The target is a MarR family transcriptional regulator from Sporosarcina, and the sequence shown may be only one domain of it. Proteins of this family typically bind DNA through a winged helix-turn-helix fold.

Target sequence: MSNNSTKNVLDLMRVHYTALRSLAEQLWGDEKDIPITISEWYILSSIQDGNDTITKICSKYDMSRQAAHKFIKGLEGKGIVSSTLSTERKGKKVISLTELGIDCYTETVVLKNKIDLQISERLGKDNFQRLIDLLDREWI

The binder is a nanobody, a single antibody domain that reaches its target mainly through three loops, CDR1, CDR2 and CDR3.

Starting binder sequence: EVQLVESGGGLVQAGESLRLSCAASGSEFPINVYGWYRQPPGKQREGVAAIFSDGSAIYAESVKGRFAISKANAKNTVYLQMNSLRPEDTAVYYCKVIEYTDYYWGQGTQVTVSS

Modelled complex:
Amino acid sequence: MSNNSTKNVLDLMRVHYTALRSLAEQLWGDEKDIPITISEWYILSSIQDGNDTITKICSKYDMSRQAAHKFIKGLEGKGIVSSTLSTERKGKKVISLTELGIDCYTETVVLKNKIDLQISERLGKDNFQRLIDLLDREWI
Amino acid sequence: EVQLVESGGGLVQAGESLRLSCAASGSEFPINVYGWYRQPPGKQREGVAAIFSDGSAIYAESVKGRFAISKANAKNTVYLQMNSLRPEDTAVYYCKVIEYTDYYWGQGTQVTVSS
Repeated sequence: MSNNSTKNVLDLMRVHYTALRSLAEQLWGDEKDIPITISEWYILSSIQDGNDTITKICSKYDMSRQAAHKFIKGLEGKGIVSSTLSTERKGKKVISLTELGIDCYTETVVLKNKIDLQISERLGKDNFQRLIDLLDREWI
Repeated sequence: EVQLVESGGGLVQAGESLRLSCAASGSEFPINVYGWYRQPPGKQREGVAAIFSDGSAIYAESVKGRFAISKANAKNTVYLQMNSLRPEDTAVYYCKVIEYTDYYWGQGTQVTVSS
């Protein structure tokens, strides 16, 4: 029996993540002139959560130091974050949100809720709540 | 529809403190984020601080350590304690709330810091 009639989690997650990423970036473009990607949304979220150094960001998202540095320089160039050397942490580069960064990050909250609403309307509230509960559990 | 009423602005000397408040009414859903923004003279409106439903807060670097955001959920009210005020903090301060998929702005309250 071919796998064409059998769906699995890995393939379904890839399809839905691709669609959700596209929707998120479309909604962002409708609201803001400064383009930021969904990867950059998660870097802002990680800074909010206290992961404010290149090392912490790399660990959080399993990315190379070169990739994280490139994302951070891009966000600095857009005026969304700033970097300073911390005397308390042996001169480590600490990344923080600017005034524009706060605006950008709080906008991502609205947009994630809009995405959730769209899914909830398609699936029904009870099904959507069950989906969130299952996704929030530990699988592996 | 959420209605926002800001208060607590005024004229103060550098180094003094002010406390802003913003009361939200008419909310049909829990408010996800309360925020304070400011518009300095001749500049664009910029984010100052935000507090989330779980009580976590973020601050712009320019106000970290001087400003503190807090909320009273029972009153749907957000506060901004502004200490060690500087002339560059002079701005119209706006309350913003996020109610699920919508956000609402207050009318603003003037804060003027003289040296």

Both chains are numbered straight through from their first residue, so the nanobody's numbers do not follow the usual antibody schemes. Every structure here is modelled, and every change in binding is a computed prediction that no measurement has confirmed.

What does the target's site offer? Most of it is helical. Leu97, Ile102, Val109, Val110 and Leu117 give it greasy patches, and Tyr105 adds an aromatic ring. Around them lie acids (Glu31, Glu99, Asp103, Glu107), two lysines (Lys32, Lys114) and polar side chains such as Gln48 and Asn113. At the start, the binder's CDR2 covers Gln48, Leu97, Ile102 and Tyr105, its CDR3 lies along Val110, Asn113 and Leu117, and its framework meets Glu99 and Asp103.

## Round 1: positions 32, 52 and 100

What happens with Asn32→Gln + Phe52→Trp + Tyr100→Gly? In CDR1, Asn32 only grazes the target's Val109 and Asn113. In CDR2, Phe52 rests on Gln48 and Tyr105. In CDR3, Tyr100 packs against Asn113 and Leu117, and its backbone hydrogen-bonds to Asn113.

Prediction: the trio is expected to enhance affinity, and it becomes the working design. Gln32 now packs on Val109 and hydrogen-bonds to Asn113, while Trp52 adds Val109 to its contacts. Gly100 keeps only the backbone bond. Trp's larger aromatic surface may help, but the three substitutions cannot be credited separately.

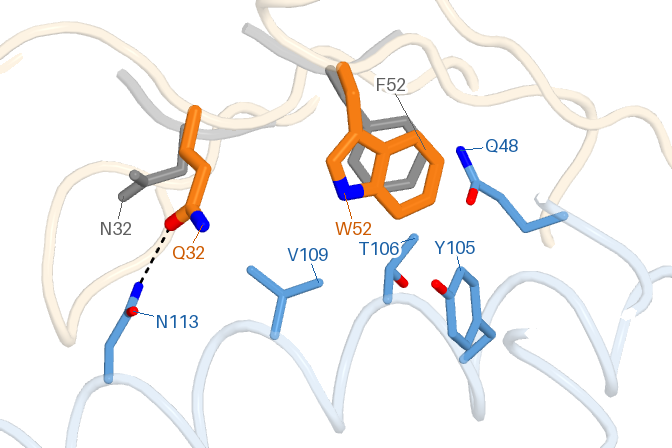
Asn32→Gln and Phe52→Trp near target residues Gln48, Tyr105, Thr106, Val109 and Asn113, with the old side chains gray, the new ones orange and the target blue. Throughout, dashed lines are the polar contacts of just the one model drawn; the text follows the consensus of the predictions, so the two can differ.

## Round 2: positions 52, 58 and 101

Can the interface take Trp52→Val + Ile58→Met + Thr101→Asn? Trp52 covers the target's Gln48, Tyr105 and Val109. Ile58, also in CDR2, touches Gln48, Leu97, Ile102 and Tyr105. Thr101 in CDR3 meets Asn113, Lys114 and Leu117.

Prediction: this variant ranks far lower, and the working design stays. The model finds no dependable placement for it, so no new contacts can be read. Losing Trp's broad ring for a small Val is a plausible factor, though the shared blame cannot be divided.

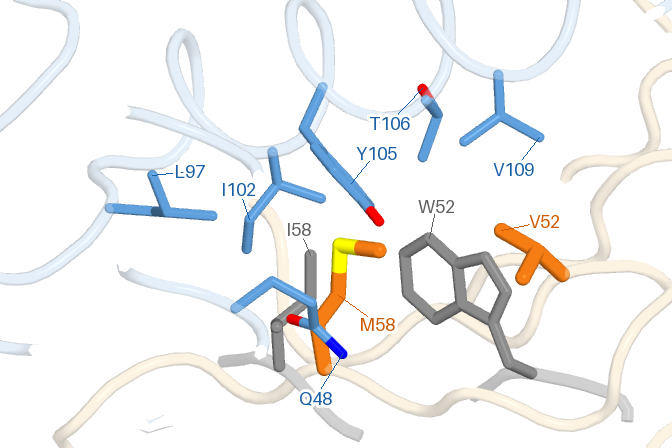
Trp52→Val and Ile58→Met near target residues Gln48, Leu97, Ile102, Tyr105, Thr106 and Val109.

## Round 3: positions 101 and 103

What if CDR3 gains two charges, Thr101→Glu + Tyr103→Arg? Thr101 packs on the target's Asn113, Lys114 and Leu117, and Tyr103 lies lightly against Glu107 and Val110.

Prediction: the pair comes out ahead and is carried forward. Glu101 keeps all three of Thr101's contacts. Arg103 forms salt bridges with the target's Glu31 and Glu107 and packs on Val110, despite having Lys32 and Lys114 nearby. Elsewhere, the binder's Lys96 gains a salt bridge with Asp103, and Arg38 loses one with Glu99. Positive charge facing acids probably contributes, but neither substitution is tested alone.

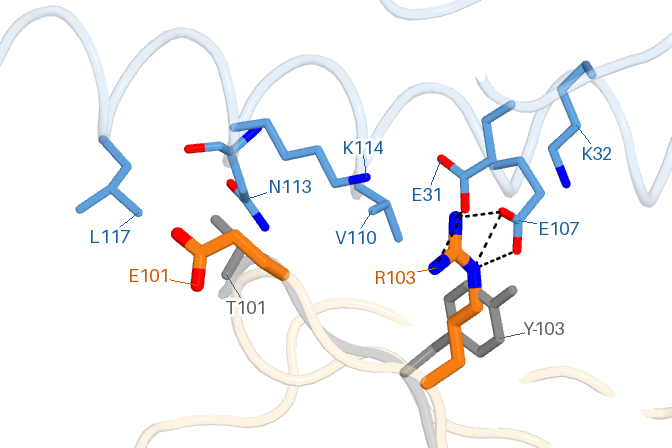
Thr101→Glu and Tyr103→Arg near target residues Glu31, Lys32, Glu107, Val110, Asn113, Lys114 and Leu117.

## Round 4: position 52

Would a smaller aromatic ring serve as well? The only substitution is Trp52→Phe, at a CDR2 residue that packs on the target's Tyr105, Thr106 and Val109.

Prediction: the variant is expected to be a weaker binder, so the working design keeps Trp. Phe52 touches the same three residues, but the binder's Gln32 and Val33 lose their packing on Val109, and Gly47 loses a backbone hydrogen bond with Glu99. A new salt bridge from Glu101 to Lys114 does not make up the difference. Phe's smaller aromatic surface is a likely reason.

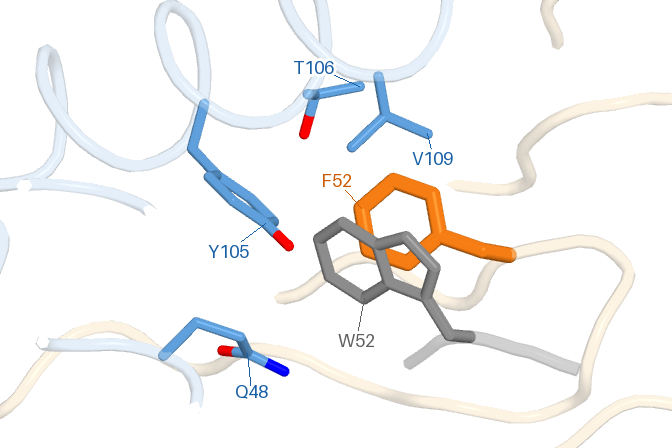
Trp52→Phe near target residues Gln48, Tyr105, Thr106 and Val109.

## Round 5: position 59

How much can depend on a residue at the edge? Tyr59→Met changes a CDR2 side chain that makes only slight contact with the target's Leu97 and Ile102.

Prediction: much less likely to bind, by the model, so Tyr59 stays in the working design. No trustworthy arrangement emerges for Met59. The old residue's few contacts do not explain so large a drop; Tyr59 may matter in some way that they do not show.

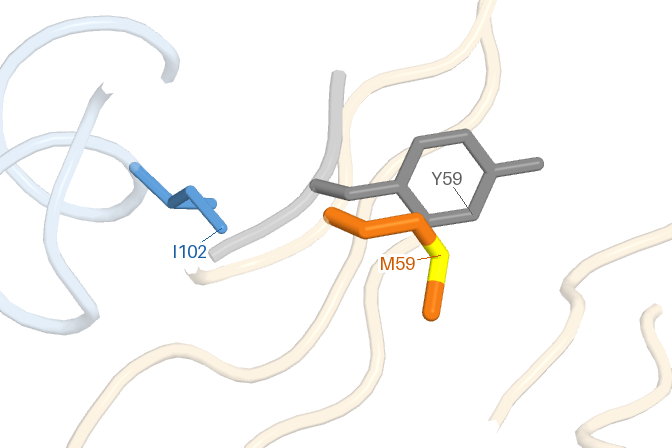
Tyr59→Met near target residue Ile102.

## Round 6: positions 58 and 103

What do Ile58→Leu + Arg103→Tyr do together? Ile58 packs on the target's Gln48, Leu97, Ile102 and Tyr105. Arg103 holds salt bridges with Glu31 and Glu107 and packs on Val110.

Prediction: the double variant falls behind, and the working design is unchanged. Leu58 keeps Gln48 and Tyr105 but loses Leu97 and Ile102. Tyr103 keeps only packing on Glu107. An uncharged Tyr cannot replace Arg's salt bridges, which may account for part of the loss.

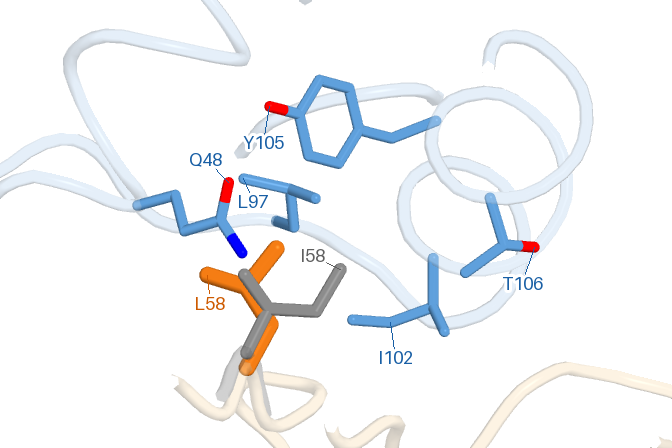
Ile58→Leu near target residues Gln48, Leu97, Ile102, Tyr105 and Thr106.

## Round 7: positions 52, 96 and 101

Can the charges be rearranged with Trp52→Lys + Lys96→Glu + Glu101→Asn? Trp52 lies on the target's Tyr105, Thr106 and Val109. Lys96 in CDR3 forms salt bridges with Asp103 and Glu107, and Glu101 packs on Asn113, Lys114 and Leu117.

Prediction: a large reduction in affinity is expected, and the working design stands. The modelled pose is too uncertain to show what the new residues touch. Glu96 would put a negative charge where Lys96 had faced two acids, a likely source of repulsion, though the other two substitutions may share the blame.

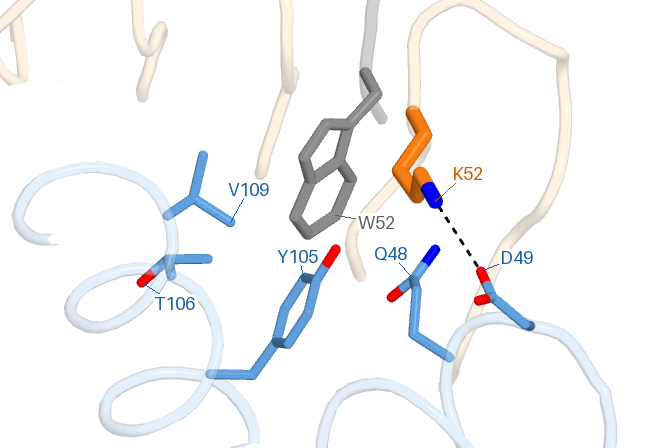
Trp52→Lys near target residues Gln48, Asp49, Tyr105, Thr106 and Val109.

## Round 8: positions 98 and 103

Is Ile98→Leu + Arg103→Ser a modest pair of changes? Ile98 in CDR3 packs on the target's Thr106, Val109 and Val110. Arg103 bridges Glu31 and Glu107.

Prediction: the variant ranks far below the working design, which does not change. The model cannot settle on a pose, leaving the new contacts unknown. Ser carries no charge to pair with those acids, a probable cost, but the effect of Leu98 is not separated from it.

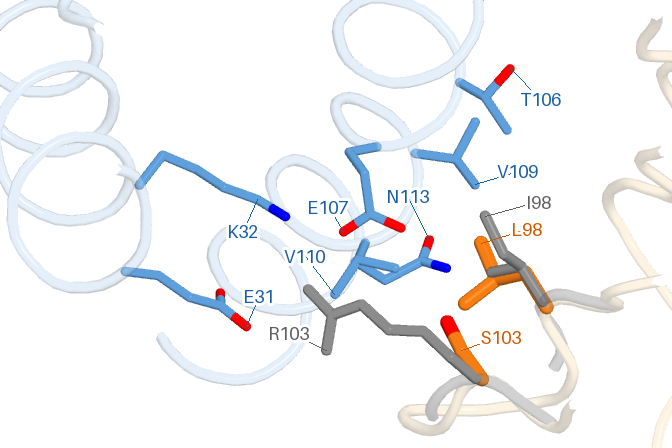
Ile98→Leu and Arg103→Ser, laid onto the earlier design's pose, near target residues Glu31, Lys32, Thr106, Glu107, Val109, Val110 and Asn113.

## Round 9: position 101

Does position 101 prefer a charge or a greasy side chain? Glu101→Leu is the sole substitution, at a CDR3 residue packed on the target's Asn113, Lys114 and Leu117.

Prediction: Leu101 is expected to enhance affinity, and it joins the working design. It packs on Asn113 and Lys114 but no longer on Leu117, so the contact list alone does not explain the gain. One possibility is that covering a nonpolar side chain costs less than covering a charged one that makes no salt bridge.

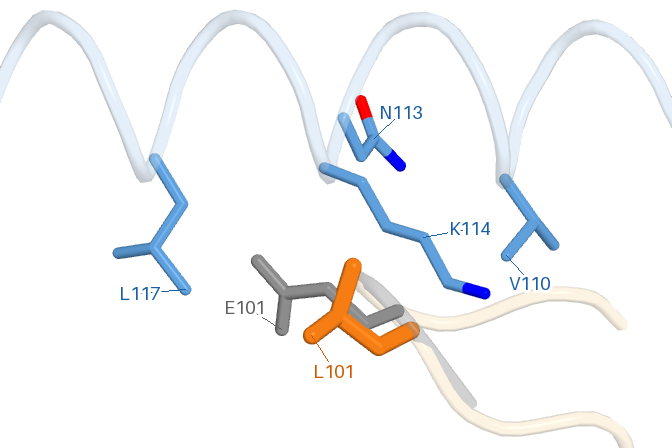
Glu101→Leu near target residues Val110, Asn113, Lys114 and Leu117.

## Round 10: positions 101 and 102

What follows from Leu101→Thr + Asp102→Asn? Leu101 packs on the target's Asn113 and Lys114. Its CDR3 neighbour Asp102 has no lasting contact with the target.

Prediction: the pair ranks lower, and the working design retains Leu101 and Asp102. Thr101 still meets Asn113 and Lys114, and Asn102 remains without a steady partner. The binder's Val33 loses its packing on Thr106. Thr's smaller nonpolar surface may be part of the reason, but the two substitutions are not separated.

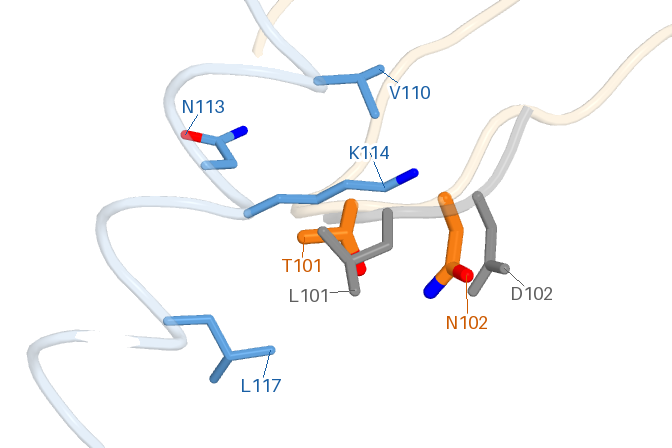
Leu101→Thr and Asp102→Asn near target residues Val110, Asn113, Lys114 and Leu117.

## Round 11: position 58

What does Met do at position 58 on its own? Ile58→Met alters the CDR2 residue that packs on the target's Gln48, Leu97, Ile102 and Tyr105.

Prediction: Met58 makes for a weaker binder in the model, so Ile58 stays in the working design. The new side chain touches the same four target residues, so the contacts offer no explanation. Met is more flexible than Ile, and holding it still may carry a cost.

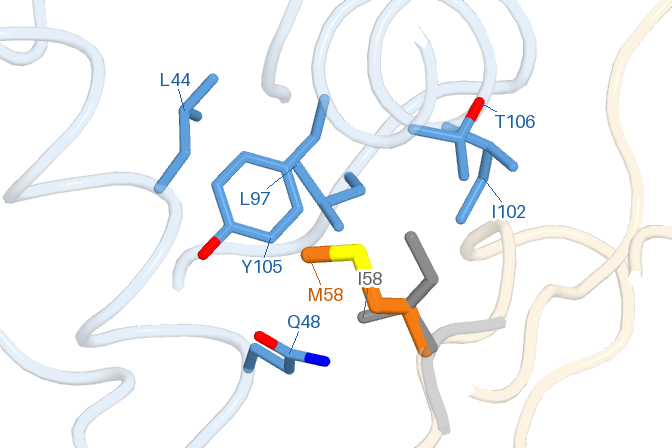
Ile58→Met near target residues Leu44, Gln48, Leu97, Ile102, Tyr105 and Thr106.

## Round 12: positions 52 and 103

If Arg103 becomes Lys, is keeping the positive charge enough? Here it comes with a second change: Trp52→Ser + Arg103→Lys. Trp52 packs on the target's Gln48, Tyr105, Thr106 and Val109, and Arg103 bridges Glu31 and Glu107.

Prediction: binding is far less likely, by the model, and the working design stays. No clear pose comes back. Replacing a large aromatic with tiny, polar Ser probably hurts, and the pairing leaves the question about Lys103 open.

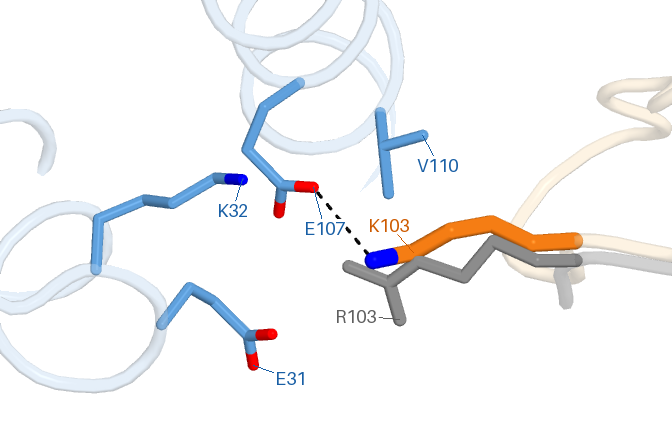
Arg103→Lys near target residues Glu31, Lys32, Glu107 and Val110.

## Round 13: positions 32, 98 and 100

How does the centre of the interface respond to Gln32→Ser + Ile98→Leu + Gly100→Gln? Gln32 packs on the target's Val109 and hydrogen-bonds to Asn113. Ile98 packs on Val109 and Val110, and Gly100's backbone hydrogen-bonds to Asn113.

Prediction: the trio trails by a wide margin, and nothing is carried forward. The modelled complex is not firm enough to read contacts from. Ser32 is shorter than Gln and may not reach as far, but any of the three could be responsible.

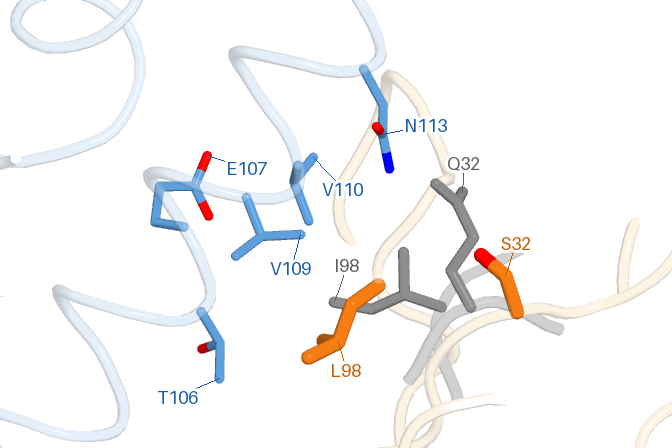
Gln32→Ser and Ile98→Leu near target residues Thr106, Glu107, Val109, Val110 and Asn113.

## Round 14: positions 33 and 96

What becomes of Val33→Leu + Lys96→Ala? Val33 in CDR1 packs on the target's Thr106 and Val109, and Lys96 makes salt bridges with Asp103 and Glu107.

Prediction: a much weaker binder is expected, and the working design holds. Leu33 keeps Thr106 but loses Val109, and Ala96 has no steady contact. The binder's Tyr37 also loses its hydrogen bond to Asp103. New contacts elsewhere, including a salt bridge from Arg38 to Glu99, do not compensate. Losing Lys96's charge beside two acids is a likely contributor.

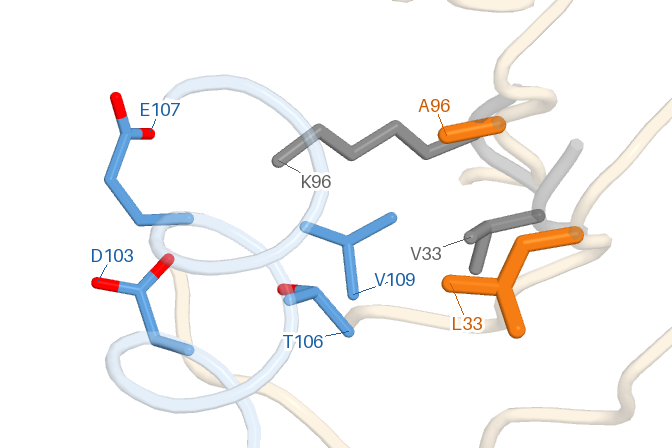
Val33→Leu and Lys96→Ala near target residues Asp103, Thr106, Glu107 and Val109.

## Round 15: positions 56 and 103

Can two loops accept proline, as Ser56→Pro + Arg103→Pro? Ser56 in CDR2 hydrogen-bonds to the target's Gln48, and Arg103 bridges Glu31 and Glu107.

Prediction: the double variant ranks far lower, leaving the working design as it was. Its pose is unresolved. Proline has neither Ser's hydroxyl nor Arg's charge, so both polar links are probably lost, in proportions that remain unknown.

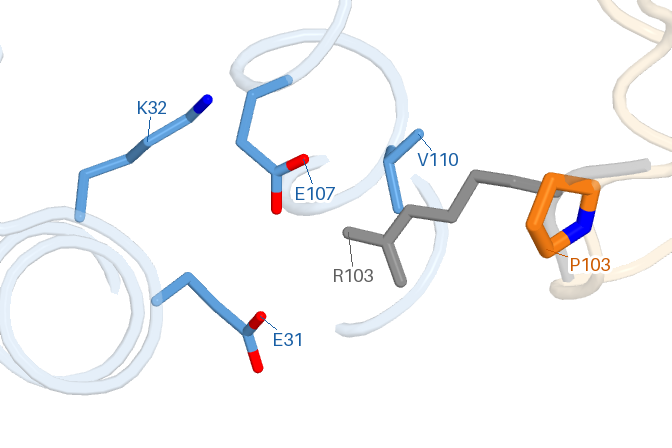
Arg103→Pro near target residues Glu31, Lys32, Glu107 and Val110.

## Round 16: positions 33, 56 and 100

Would Val33→Leu + Ser56→Arg + Gly100→Ser fare differently? Val33 packs on the target's Thr106 and Val109, Ser56 hydrogen-bonds to Gln48, and Gly100 offers its backbone to Asn113.

Prediction: affinity is expected to be reduced, and the working design remains. Leu33 holds both old contacts, Ser100 keeps the backbone bond, and Arg56 gains a salt bridge with the target's Asp49. Against that, Ser56's bond to Gln48 goes, as does the salt bridge between the binder's Lys96 and Asp103. The weaker pairing at Lys96 may outweigh the new one.

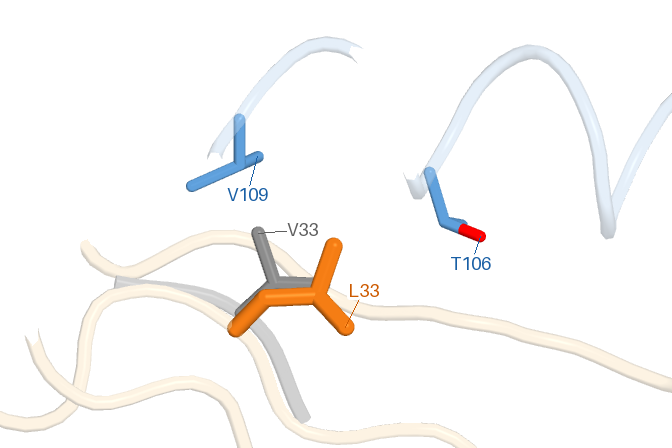
Val33→Leu near target residues Thr106 and Val109.

## Round 17: position 100

Does it matter whether position 100 has a side chain at all? Gly100→Met is tested alone, at a CDR3 residue whose backbone hydrogen-bonds to the target's Asn113.

Prediction: the two rank about level, so the working design keeps Gly100. Met100 makes the same backbone bond and no other recorded contact. That bond does not depend on the side chain, which may be why so little changes.

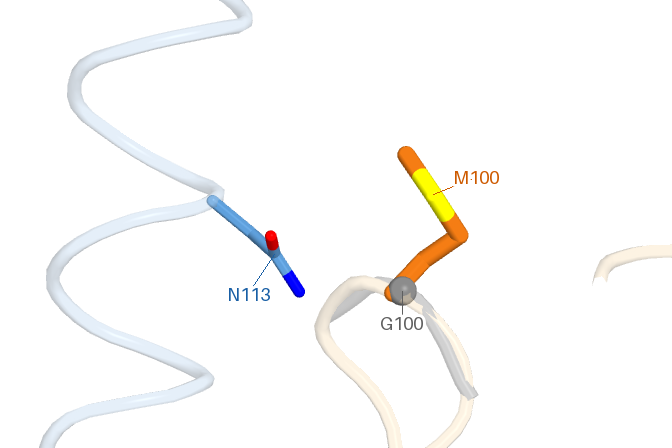
Gly100→Met near target residue Asn113.

## Round 18: positions 32, 52 and 101

What if three positions change at once, Gln32→Asn + Trp52→Phe + Leu101→Thr? Gln32 packs on the target's Val109 and hydrogen-bonds to Asn113. Trp52 covers Gln48, Tyr105, Thr106 and Val109, and Leu101 packs on Asn113 and Lys114.

Prediction: the variant comes out far behind, and the working design is kept. Asn32 barely reaches Val109 and Asn113, and Phe52 retains only Gln48 and Tyr105. Thr101 keeps its two contacts, while the binder's Ile98 loses Val109. Smaller side chains probably cover less of the site, though the three effects are not separated.

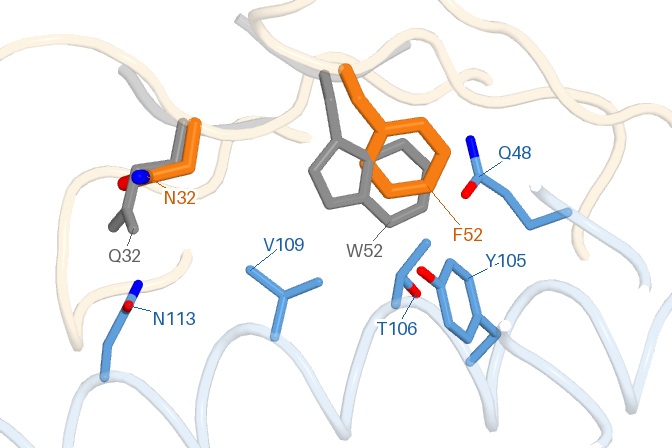
Gln32→Asn and Trp52→Phe near target residues Gln48, Tyr105, Thr106, Val109 and Asn113.

## The design that stands

The best design overall is the one reached in round 9. It differs from the start by Asn32→Gln, Phe52→Trp, Tyr100→Gly, Thr101→Leu and Tyr103→Arg, and is predicted to be a far stronger binder.

Final binder sequence: EVQLVESGGGLVQAGESLRLSCAASGSEFPIQVYGWYRQPPGKQREGVAAIWSDGSAIYAESVKGRFAISKANAKNTVYLQMNSLRPEDTAVYYCKVIEGLDRYWGQGTQVTVSS

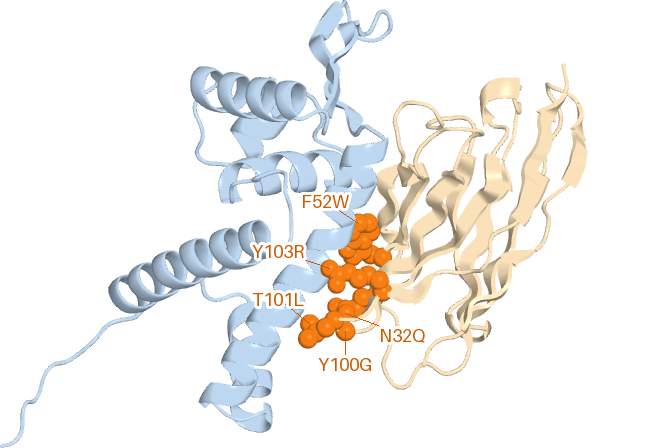
The whole final complex, with the target pale blue, the binder pale orange and the side chains that differ from the start shown as orange spheres.

## What this target wants from a binder

The predictions favor a broad aromatic at position 52, over the target's Gln48, Tyr105, Thr106 and Val109. Trp beats Phe there when tested alone, and variants with Val, Lys or Ser all do far worse, though always alongside other changes. At position 58, a branched Ile suits the patch around Leu97 and Ile102: Met alone is worse, and Leu is worse in company. Tyr59 is best left in place, even though its contacts do not say why.

Near the target's acids, positive charge is favored. Lys96 faces Asp103 and Glu107, and Arg103 faces Glu31 and Glu107. Every variant that removes either charge ranks lower, but never as a single change, and whether Lys could replace Arg103 is unresolved.

Position 101 favors greasy Leu over Glu in a direct test; Thr and Asn appear only in losing combinations once the design has moved on from its start. Position 100 needs its backbone bond to Asn113 more than any particular side chain, since Gly and Met rank level. Gln32, Val33, Ser56 and Ile98 all touch the target and are sensible to keep, but their replacements were tested only in groups, so their separate worth is uncertain.

What to avoid, then, is shrinking the aromatic at 52, placing an acid at 96 to face the target's own acids, and assuming that matching contacts mean matching affinity. Met58 keeps every contact of Ile58 and is still predicted to bind less well.